The target is an HTH gntR-type domain-containing protein.

Target sequence: MNIAWNDSAPIYRQLKDKVVAMMLDGDLKAGEALPSVRQIAAEYQLNPITVSRAYQELADEELVEKRRGLGMYVTEGAREKLLASERDRFLKEEWPLVVERIQRLGLDFQKLVDRADKENK

Starting nanobody (VHH), numbered sequentially along the chain: QWQLVESGGGLVQAGGSLRLSCTASGFTFSKLIMGWYRQTAGNEREWVAFIDLDGDPDYADSVKGRFTISRDNAKNTVYLQMNSLKPEDTAVYYCAADYMDDEALREYWGQGTPVTVSS

This is the structural model for those sequences.
Amino acid sequence: MNIAWNDSAPIYRQLKDKVVAMMLDGDLKAGEALPSVRQIAAEYQLNPITVSRAYQELADEELVEKRRGLGMYVTEGAREKLLASERDRFLKEEWPLVVERIQRLGLDFQKLVDRADKENK
Amino acid sequence: QWQLVESGGGLVQAGGSLRLSCTASGFTFSKLIMGWYRQTAGNEREWVAFIDLDGDPDYADSVKGRFTISRDNAKNTVYLQMNSLKPEDTAVYYCAADYMDDEALREYWGQGTPVTVSS
């Protein structure tokens, strides 16, 4: 797991976001183990307590589950849950802004759809 | 206002035992991920153990099998039971925490409790 830290967000949140991105991209699949708290803490010179917090937040969201003695594992349906959440946020929060811009620019929705379909061929 | 207060340090003979306590206030204790660190003079703090919200522990290799971390949510306290103590365990022991409700996203530290293990 390669992570480029930035100063604008807490380290545990950046770690959490990286794990989520890997689930969405398919690089970390259901039933697979996350690196251990100790591995991540040693690799990135982080406080193990901070890494444990990131993993606990993922577990609270039911994206991972603890298997005692073995570590944290991606739950069944984690990717589908993340995708559903991302789709809902896009449709409720982002899509209306895109629609307003399309209308302001005088663009034709059907022509935009047709153009997108043609380019995906 | 939050506090982490360590107690239970002192002088003990090699092979002996001590139990350290860390009492937390100003937190919702069940949301604290807590641990112990130790520091000898002239060195950086060394991680010793942590315990997560479910009470599952992990330990540094140097103390595994000798030290046991536990938590009592009813008393807002984390314990470090130190058995089979060695002179190299001599250090100031610090309680540390990460708080799930903290929007400031900070690490919290106690002031330390000294432990001396004599030969």

All structures and effects on binding described here are a structure prediction model's presumably reasonable guesses, not measurements.

## Variant 1: positions 53 and 107

The nanobody was mutated from L to E at position 53 in CDR2 and from E to A at position 107 in CDR3, and was predicted to bind worse than the starting design, which served as the baseline. L53 had rested against target Q56, and E107 had formed a hydrogen bond with target T50. An alanine side chain cannot make that bond, but the model could not place the variant reliably, so the new contacts were unknown.

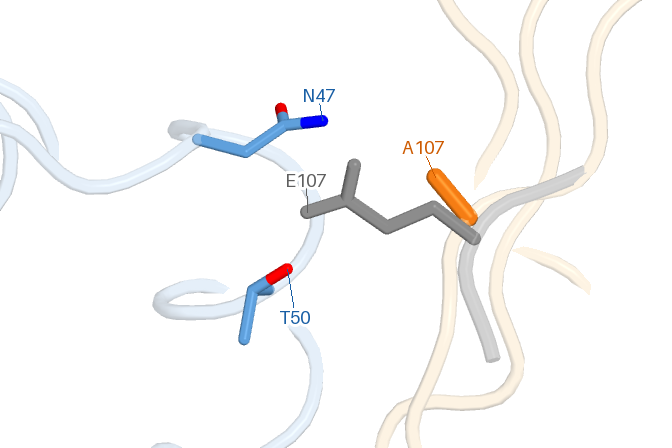
E to A at position 107, overlaid on the baseline pose, with the old side chain gray, the new one orange and target N47 and T50 blue. These views use one predicted model apiece and draw its polar contacts as dashes; the discussion ignores those that don't recur across predictions.

## Variant 2: positions 52 and 99

With D to L at position 52 in CDR2 and Y to S at position 99 in CDR3, predicted affinity decreased. D52 had formed a salt bridge with target K66, while Y99 had a backbone hydrogen bond to target R53. No dependable pose emerged. Serine can still bond through its backbone, whereas leucine cannot form a salt bridge, so the missing charge was the likelier cause.

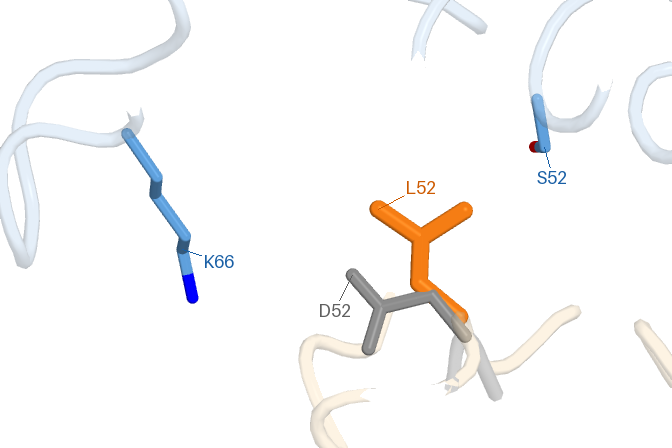
D to L at position 52, beside target S52 and K66.

## Variant 3: positions 52 and 56

Two CDR2 mutations, D to F at position 52 and D to M at position 56, made the nanobody less likely to bind, by the model. Both aspartates had paired with target K66, and D56 also with target R68. The variant's placement was uncertain, but hydrophobic replacements would leave this basic patch with fewer acidic partners.

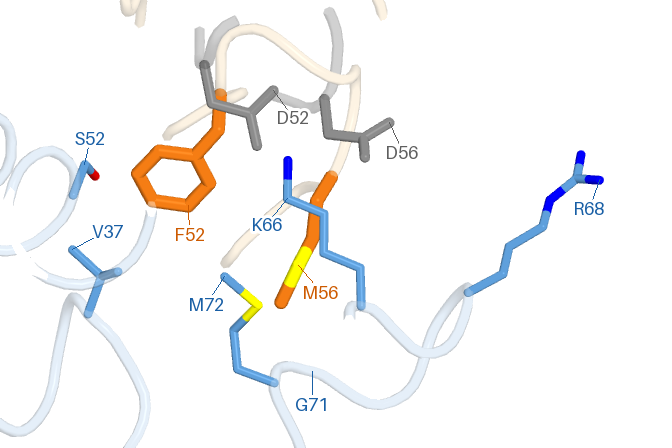
D to F at position 52 and D to M at position 56, with target residues including S52, K66 and R68.

## Variant 4: positions 52 and 107

Combining D to W at position 52 with E to H at position 107 lowered predicted affinity. The mutations replaced the acids that had bridged to target K66 and hydrogen-bonded to target T50. Tryptophan's bulk may have added to the cost, though without a trustworthy pose this remained conjecture.

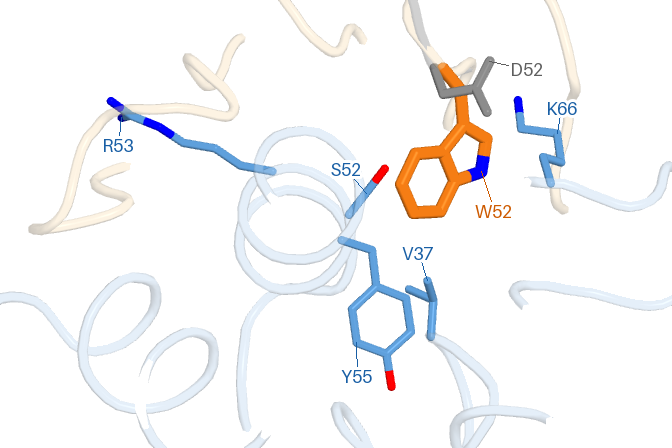
D to W at position 52, overlaid on the baseline pose near target residues including S52, Y55 and K66.

## Variant 5: position 100

A single CDR3 mutation, M to G at position 100, gave a design predicted to bind worse. M100 had lain against target R53, Q56 and E57, with a backbone hydrogen bond to R53. The model found no convincing complex, plausibly because glycine offered no side chain to cover this helix and made the loop more flexible.

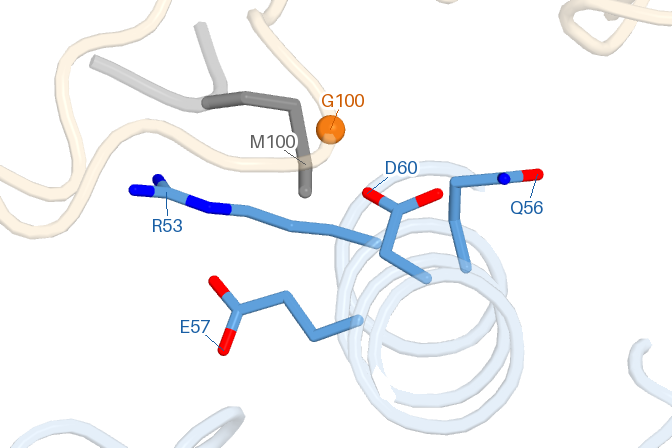
M to G at position 100, with target R53, Q56, E57 and D60.

## Variant 6: positions 33 and 100

After I to F at position 33 in CDR1 and M to A at position 100, the model judged binding less likely. I33 had nestled among target I49, S52 and R53, on the same helix that M100 covered. Phenylalanine may have been too large, or alanine too short, but the pose was unresolved and the two effects could not be separated.

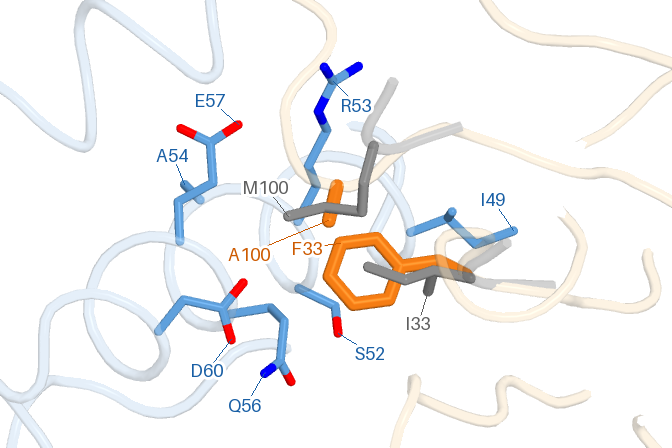
I to F at position 33 and M to A at position 100, overlaid on the baseline pose near target residues including I49, R53 and Q56.

## Variant 7: positions 58 and 102

This variant carried D to W at position 58 in CDR2 and D to R at position 102 in CDR3, and its predicted affinity decreased. D58 had leaned on target R38, while D102 had only grazed target R53. The new contacts could not be established, but removing acids near two target arginines and adding a positive charge was probably unfavorable.

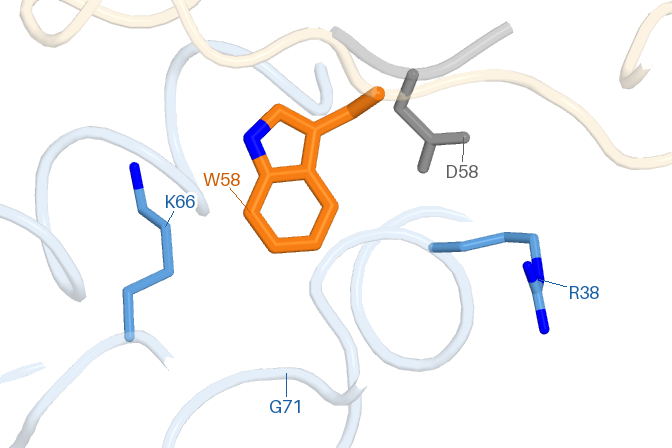
D to W at position 58, with target R38, K66 and G71.

## Variant 8: positions 50 and 54

Mutating F to K at position 50 and D to L at position 54, both in CDR2, led to worse predicted binding. F50 had covered target V37, P48 and S52, and D54 had formed a salt bridge with target K66. The model settled on no clear pose. The chemistry seemed mismatched twice, with a charge facing a largely nonpolar patch and a nonpolar group facing a charge.

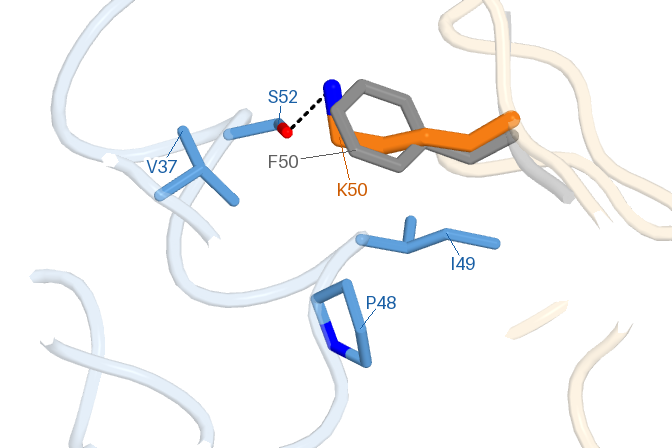
F to K at position 50, with target V37, P48, I49 and S52.

## Variant 9: positions 53 and 56

With L to K at position 53 and D to E at position 56, the nanobody was predicted to bind worse, and the starting design remained the baseline. L53 had contacted target Q56, and D56 had paired with target K66 and R68. Glutamate kept the charge, so its extra length or the new lysine near that basic patch may have mattered. No reliable structure was available to check either idea.

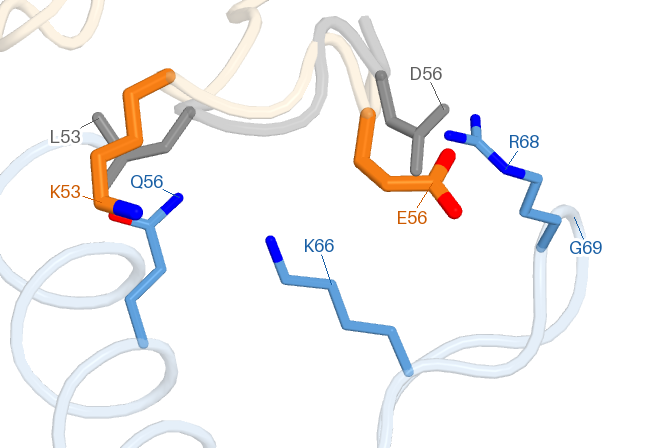
D to E at position 56 and L to K at position 53, with target Q56, K66, R68 and G69.

## Variant 10: position 98

The mutation D to V at position 98 in CDR3 increased predicted affinity greatly, and this variant became the baseline. D98 had sat against target I49 and R53, forming a salt bridge with the latter. Valine kept both packing contacts without the bridge. Binder D56 also lost its salt bridge to target R68, and binder M100 its backbone hydrogen bond to target R53.

The gain despite these losses suggested that a nonpolar group suited the space beside target I49. Stripping water from a carboxylate can cost more than a salt bridge repays.

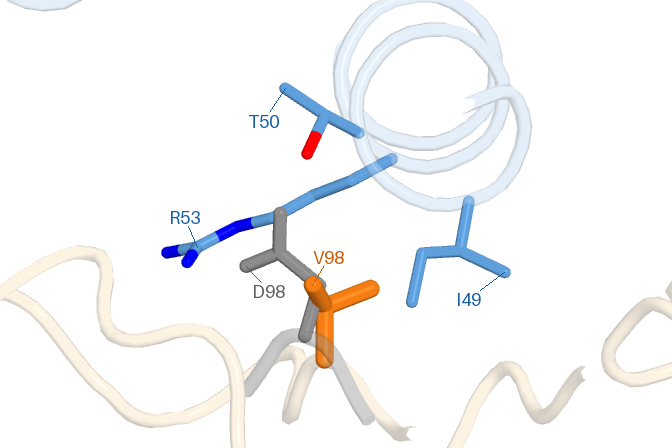
D to V at position 98, with target I49, T50 and R53.

## Variant 11: position 100

On the V98 baseline, M to Q at position 100 made binding far less likely, by the model. Methionine had contacted target R53 and Q56, and the variant could not be positioned with confidence. Glutamine is similar in length but polar, which suggested that this site depended on methionine's hydrophobic character as well as its reach.

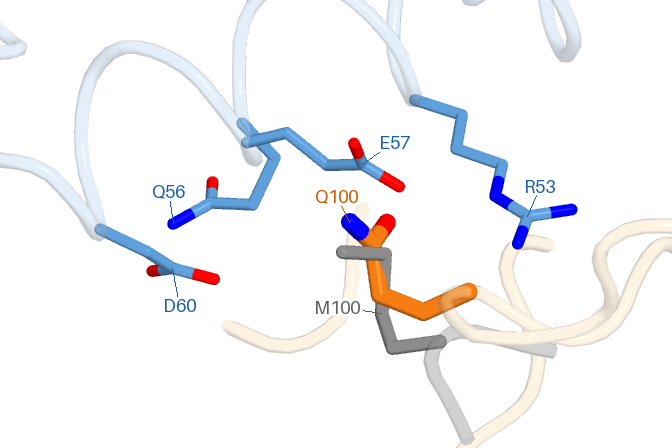
M to Q at position 100, with target R53, Q56, E57 and D60.

## Variant 12: positions 96 and 97

Two adjacent CDR3 mutations, A to V at position 96 and A to I at position 97, sharply decreased predicted affinity. Both alanines had only brushed target I49. V96 now pressed against it, while I97 made no consistent target contact. Binder Y37 and L105 gained packing against target I49 and R53, respectively, and binder D56 regained its bridge to target R68. These added contacts did not explain the result, though crowding at the loop's base was one possibility.

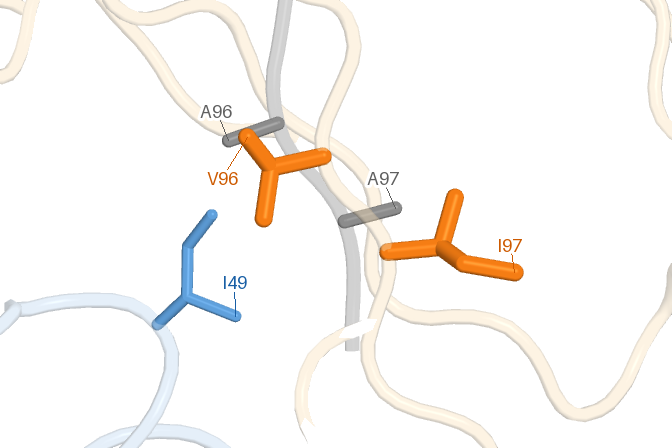
A to V at position 96 and A to I at position 97, beside target I49.

## Variant 13: positions 53 and 97

The variant with L to T at position 53 and A to Y at position 97 was predicted to bind far worse. L53 had met target Q56 and A97 had skimmed target I49, but their replacements could not be placed reliably. Both variants that enlarged position 97 fared badly, hinting at limited room there, although neither tested it alone.

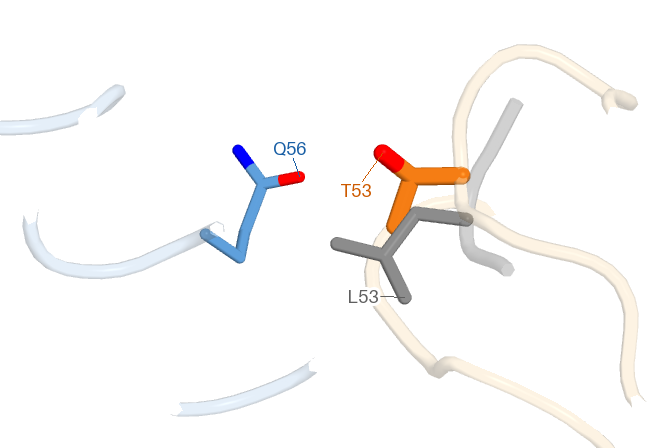
L to T at position 53, beside target Q56.

## Variant 14: position 98

Changing V to I at position 98 lowered predicted affinity. Isoleucine kept the contacts with target I49 and R53 and also reached T50. The salt bridge from binder D56 to target R68 returned, as did the backbone hydrogen bond from binder M100 to target R53. More contacts again did not mean a better prediction, and the larger side chain may have fitted less comfortably.

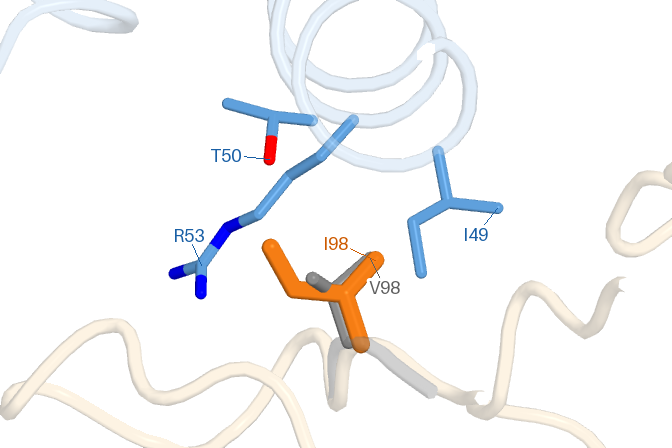
V to I at position 98, with target I49, T50 and R53.

## Variant 15: positions 34 and 99

With M to L at position 34 in CDR1 and Y to S at position 99, the nanobody was predicted to bind better, and both mutations joined V98 in the baseline. Position 34 stayed at the fringe of target I49. S99 made a backbone hydrogen bond to target R53, which Y99 had only grazed in the previous baseline.

The smaller residue may have let the loop settle closer, although L34 could also have contributed. The result also strengthened the suspicion that position 52 had been the problem in variant 2.

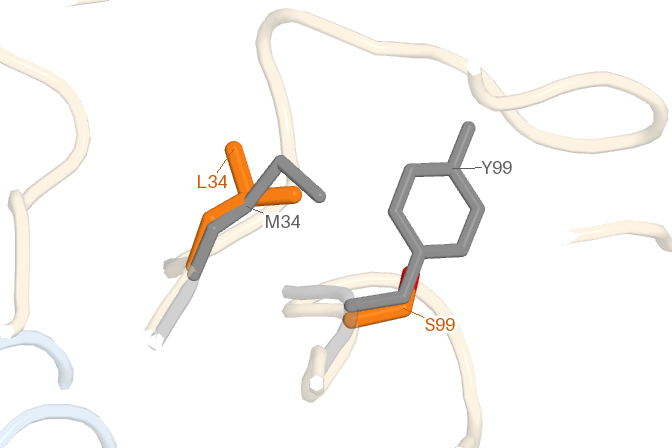
Y to S at position 99 and M to L at position 34, with no target residue near enough to be drawn.

## Variant 16: position 35

The mutation G to E at position 35 in CDR1 caused a large drop in predicted affinity. Glycine had been in marginal contact with target I49, and the variant yielded no credible pose. There was probably little room for a long, charged side chain beside that hydrophobic residue.

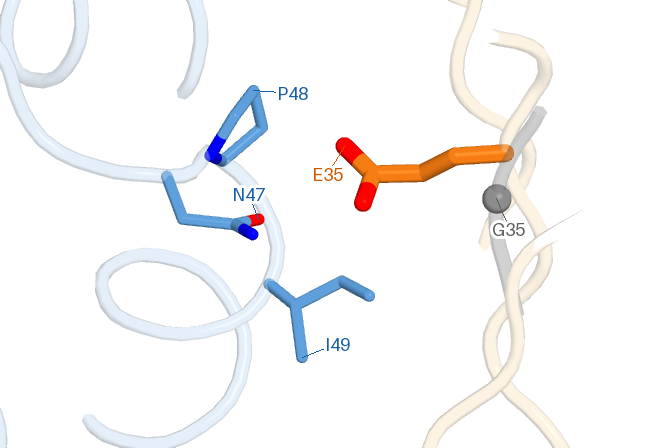
G to E at position 35, with target N47, P48 and I49.

## Variant 17: positions 98 and 101

Pairing V to D at position 98 with D to S at position 101 in CDR3 left the nanobody less likely to bind, by the model. D98 kept the packing against target I49 and R53 and restored the salt bridge to R53. Position 101 had no lasting target contact before or after. The result agreed with variant 10 in disfavoring aspartate at position 98, though an indirect effect of S101 remained possible.

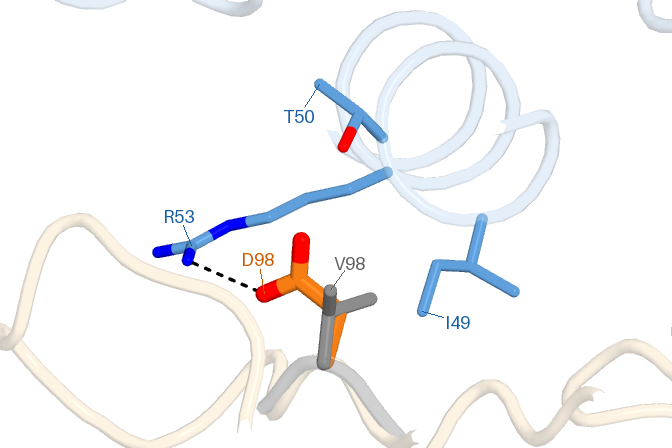
V to D at position 98, with target I49, T50 and R53.

## Variant 18: position 100

After M to P at position 100, predicted binding was far worse. Proline retained the backbone hydrogen bond to target R53 but lost methionine's packing against target R53, Q56 and E57. Binder D54 also stopped resting against target K66. Together with the glycine and glutamine variants, this pointed to the long nonpolar side chain as the position's main contribution.

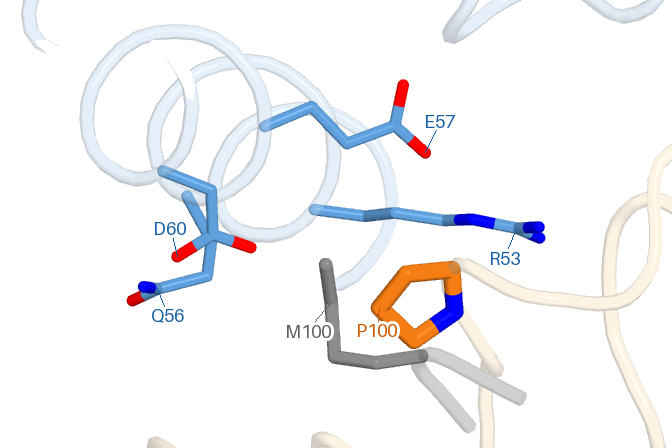
M to P at position 100, with target R53, Q56, E57 and D60.

## Variant 19: positions 98 and 105

Two CDR3 mutations, V to A at position 98 and L to G at position 105, increased predicted affinity, and both were kept. A98 still met target I49 and R53, while G105 only skimmed target P10, Y12 and R53, where leucine had packed. Binder E103 gained a backbone hydrogen bond to target Y12, and binder F50 lost its packing against target I49. Smaller side chains may have let the loop approach differently, but neither mutation could be credited alone.

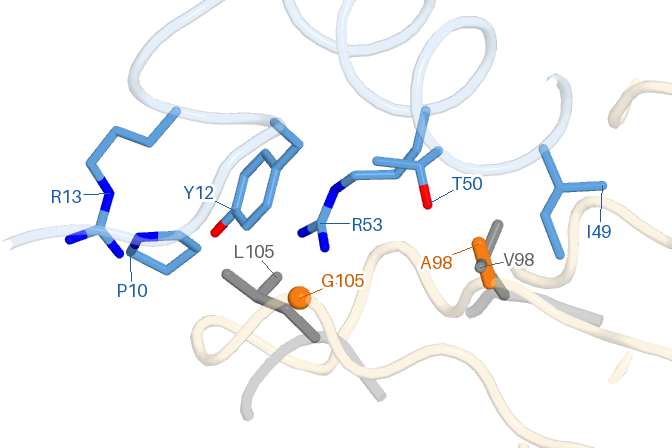
V to A at position 98 and L to G at position 105, with target residues including P10, Y12, I49 and R53.

## The resulting design

Variant 19 was the best design overall and was predicted to bind far better than the start, with a confidently modelled interface. Its net mutations were M to L at position 34, D to A at position 98, Y to S at position 99 and L to G at position 105.

Final sequence: QWQLVESGGGLVQAGGSLRLSCTASGFTFSKLILGWYRQTAGNEREWVAFIDLDGDPDYADSVKGRFTISRDNAKNTVYLQMNSLKPEDTAVYYCAAASMDDEAGREYWGQGTPVTVSS

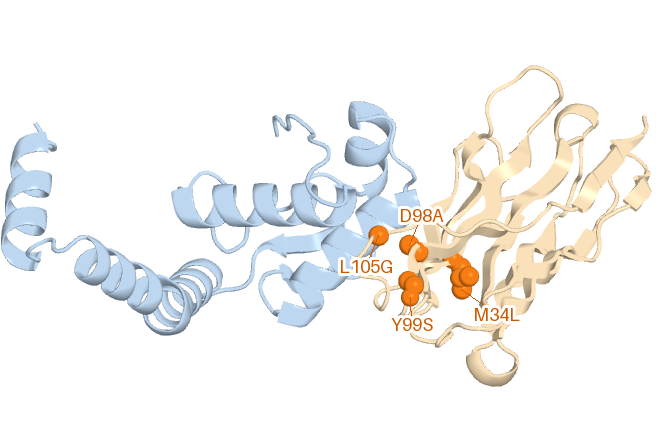
The whole final complex, with the target pale blue, the nanobody pale orange and the side chains that differ from the start as orange spheres.

The predictions favored a nonpolar center against the target helix from P48 to E57, supplied by binder I33, F50, L53, A98 and M100 and flanked by framework Y37 and W47. The clearest preferences were for a small, uncharged residue at position 98 and for methionine at position 100.

Around that center, they favored keeping the acids: binder D52, D54 and D56 facing target K66, D56 also reaching R68, and D58 beside R38, although this evidence came from paired mutations. Binder D61 also bridged to target R38 but was never varied. The favored CDR3, with small residues at positions 99 and 105, made backbone hydrogen bonds to target R53, Y12 and R13, while its E107 bonded to target N47 and T50.

The predictions argued against charge at binder positions 35 and 98, against short or polar replacements for M100 and, more tentatively, against lysine at position 50 or bulk at positions 96 and 97. Near target I49, they favored compact, uncharged side chains even when the alternatives made more contacts.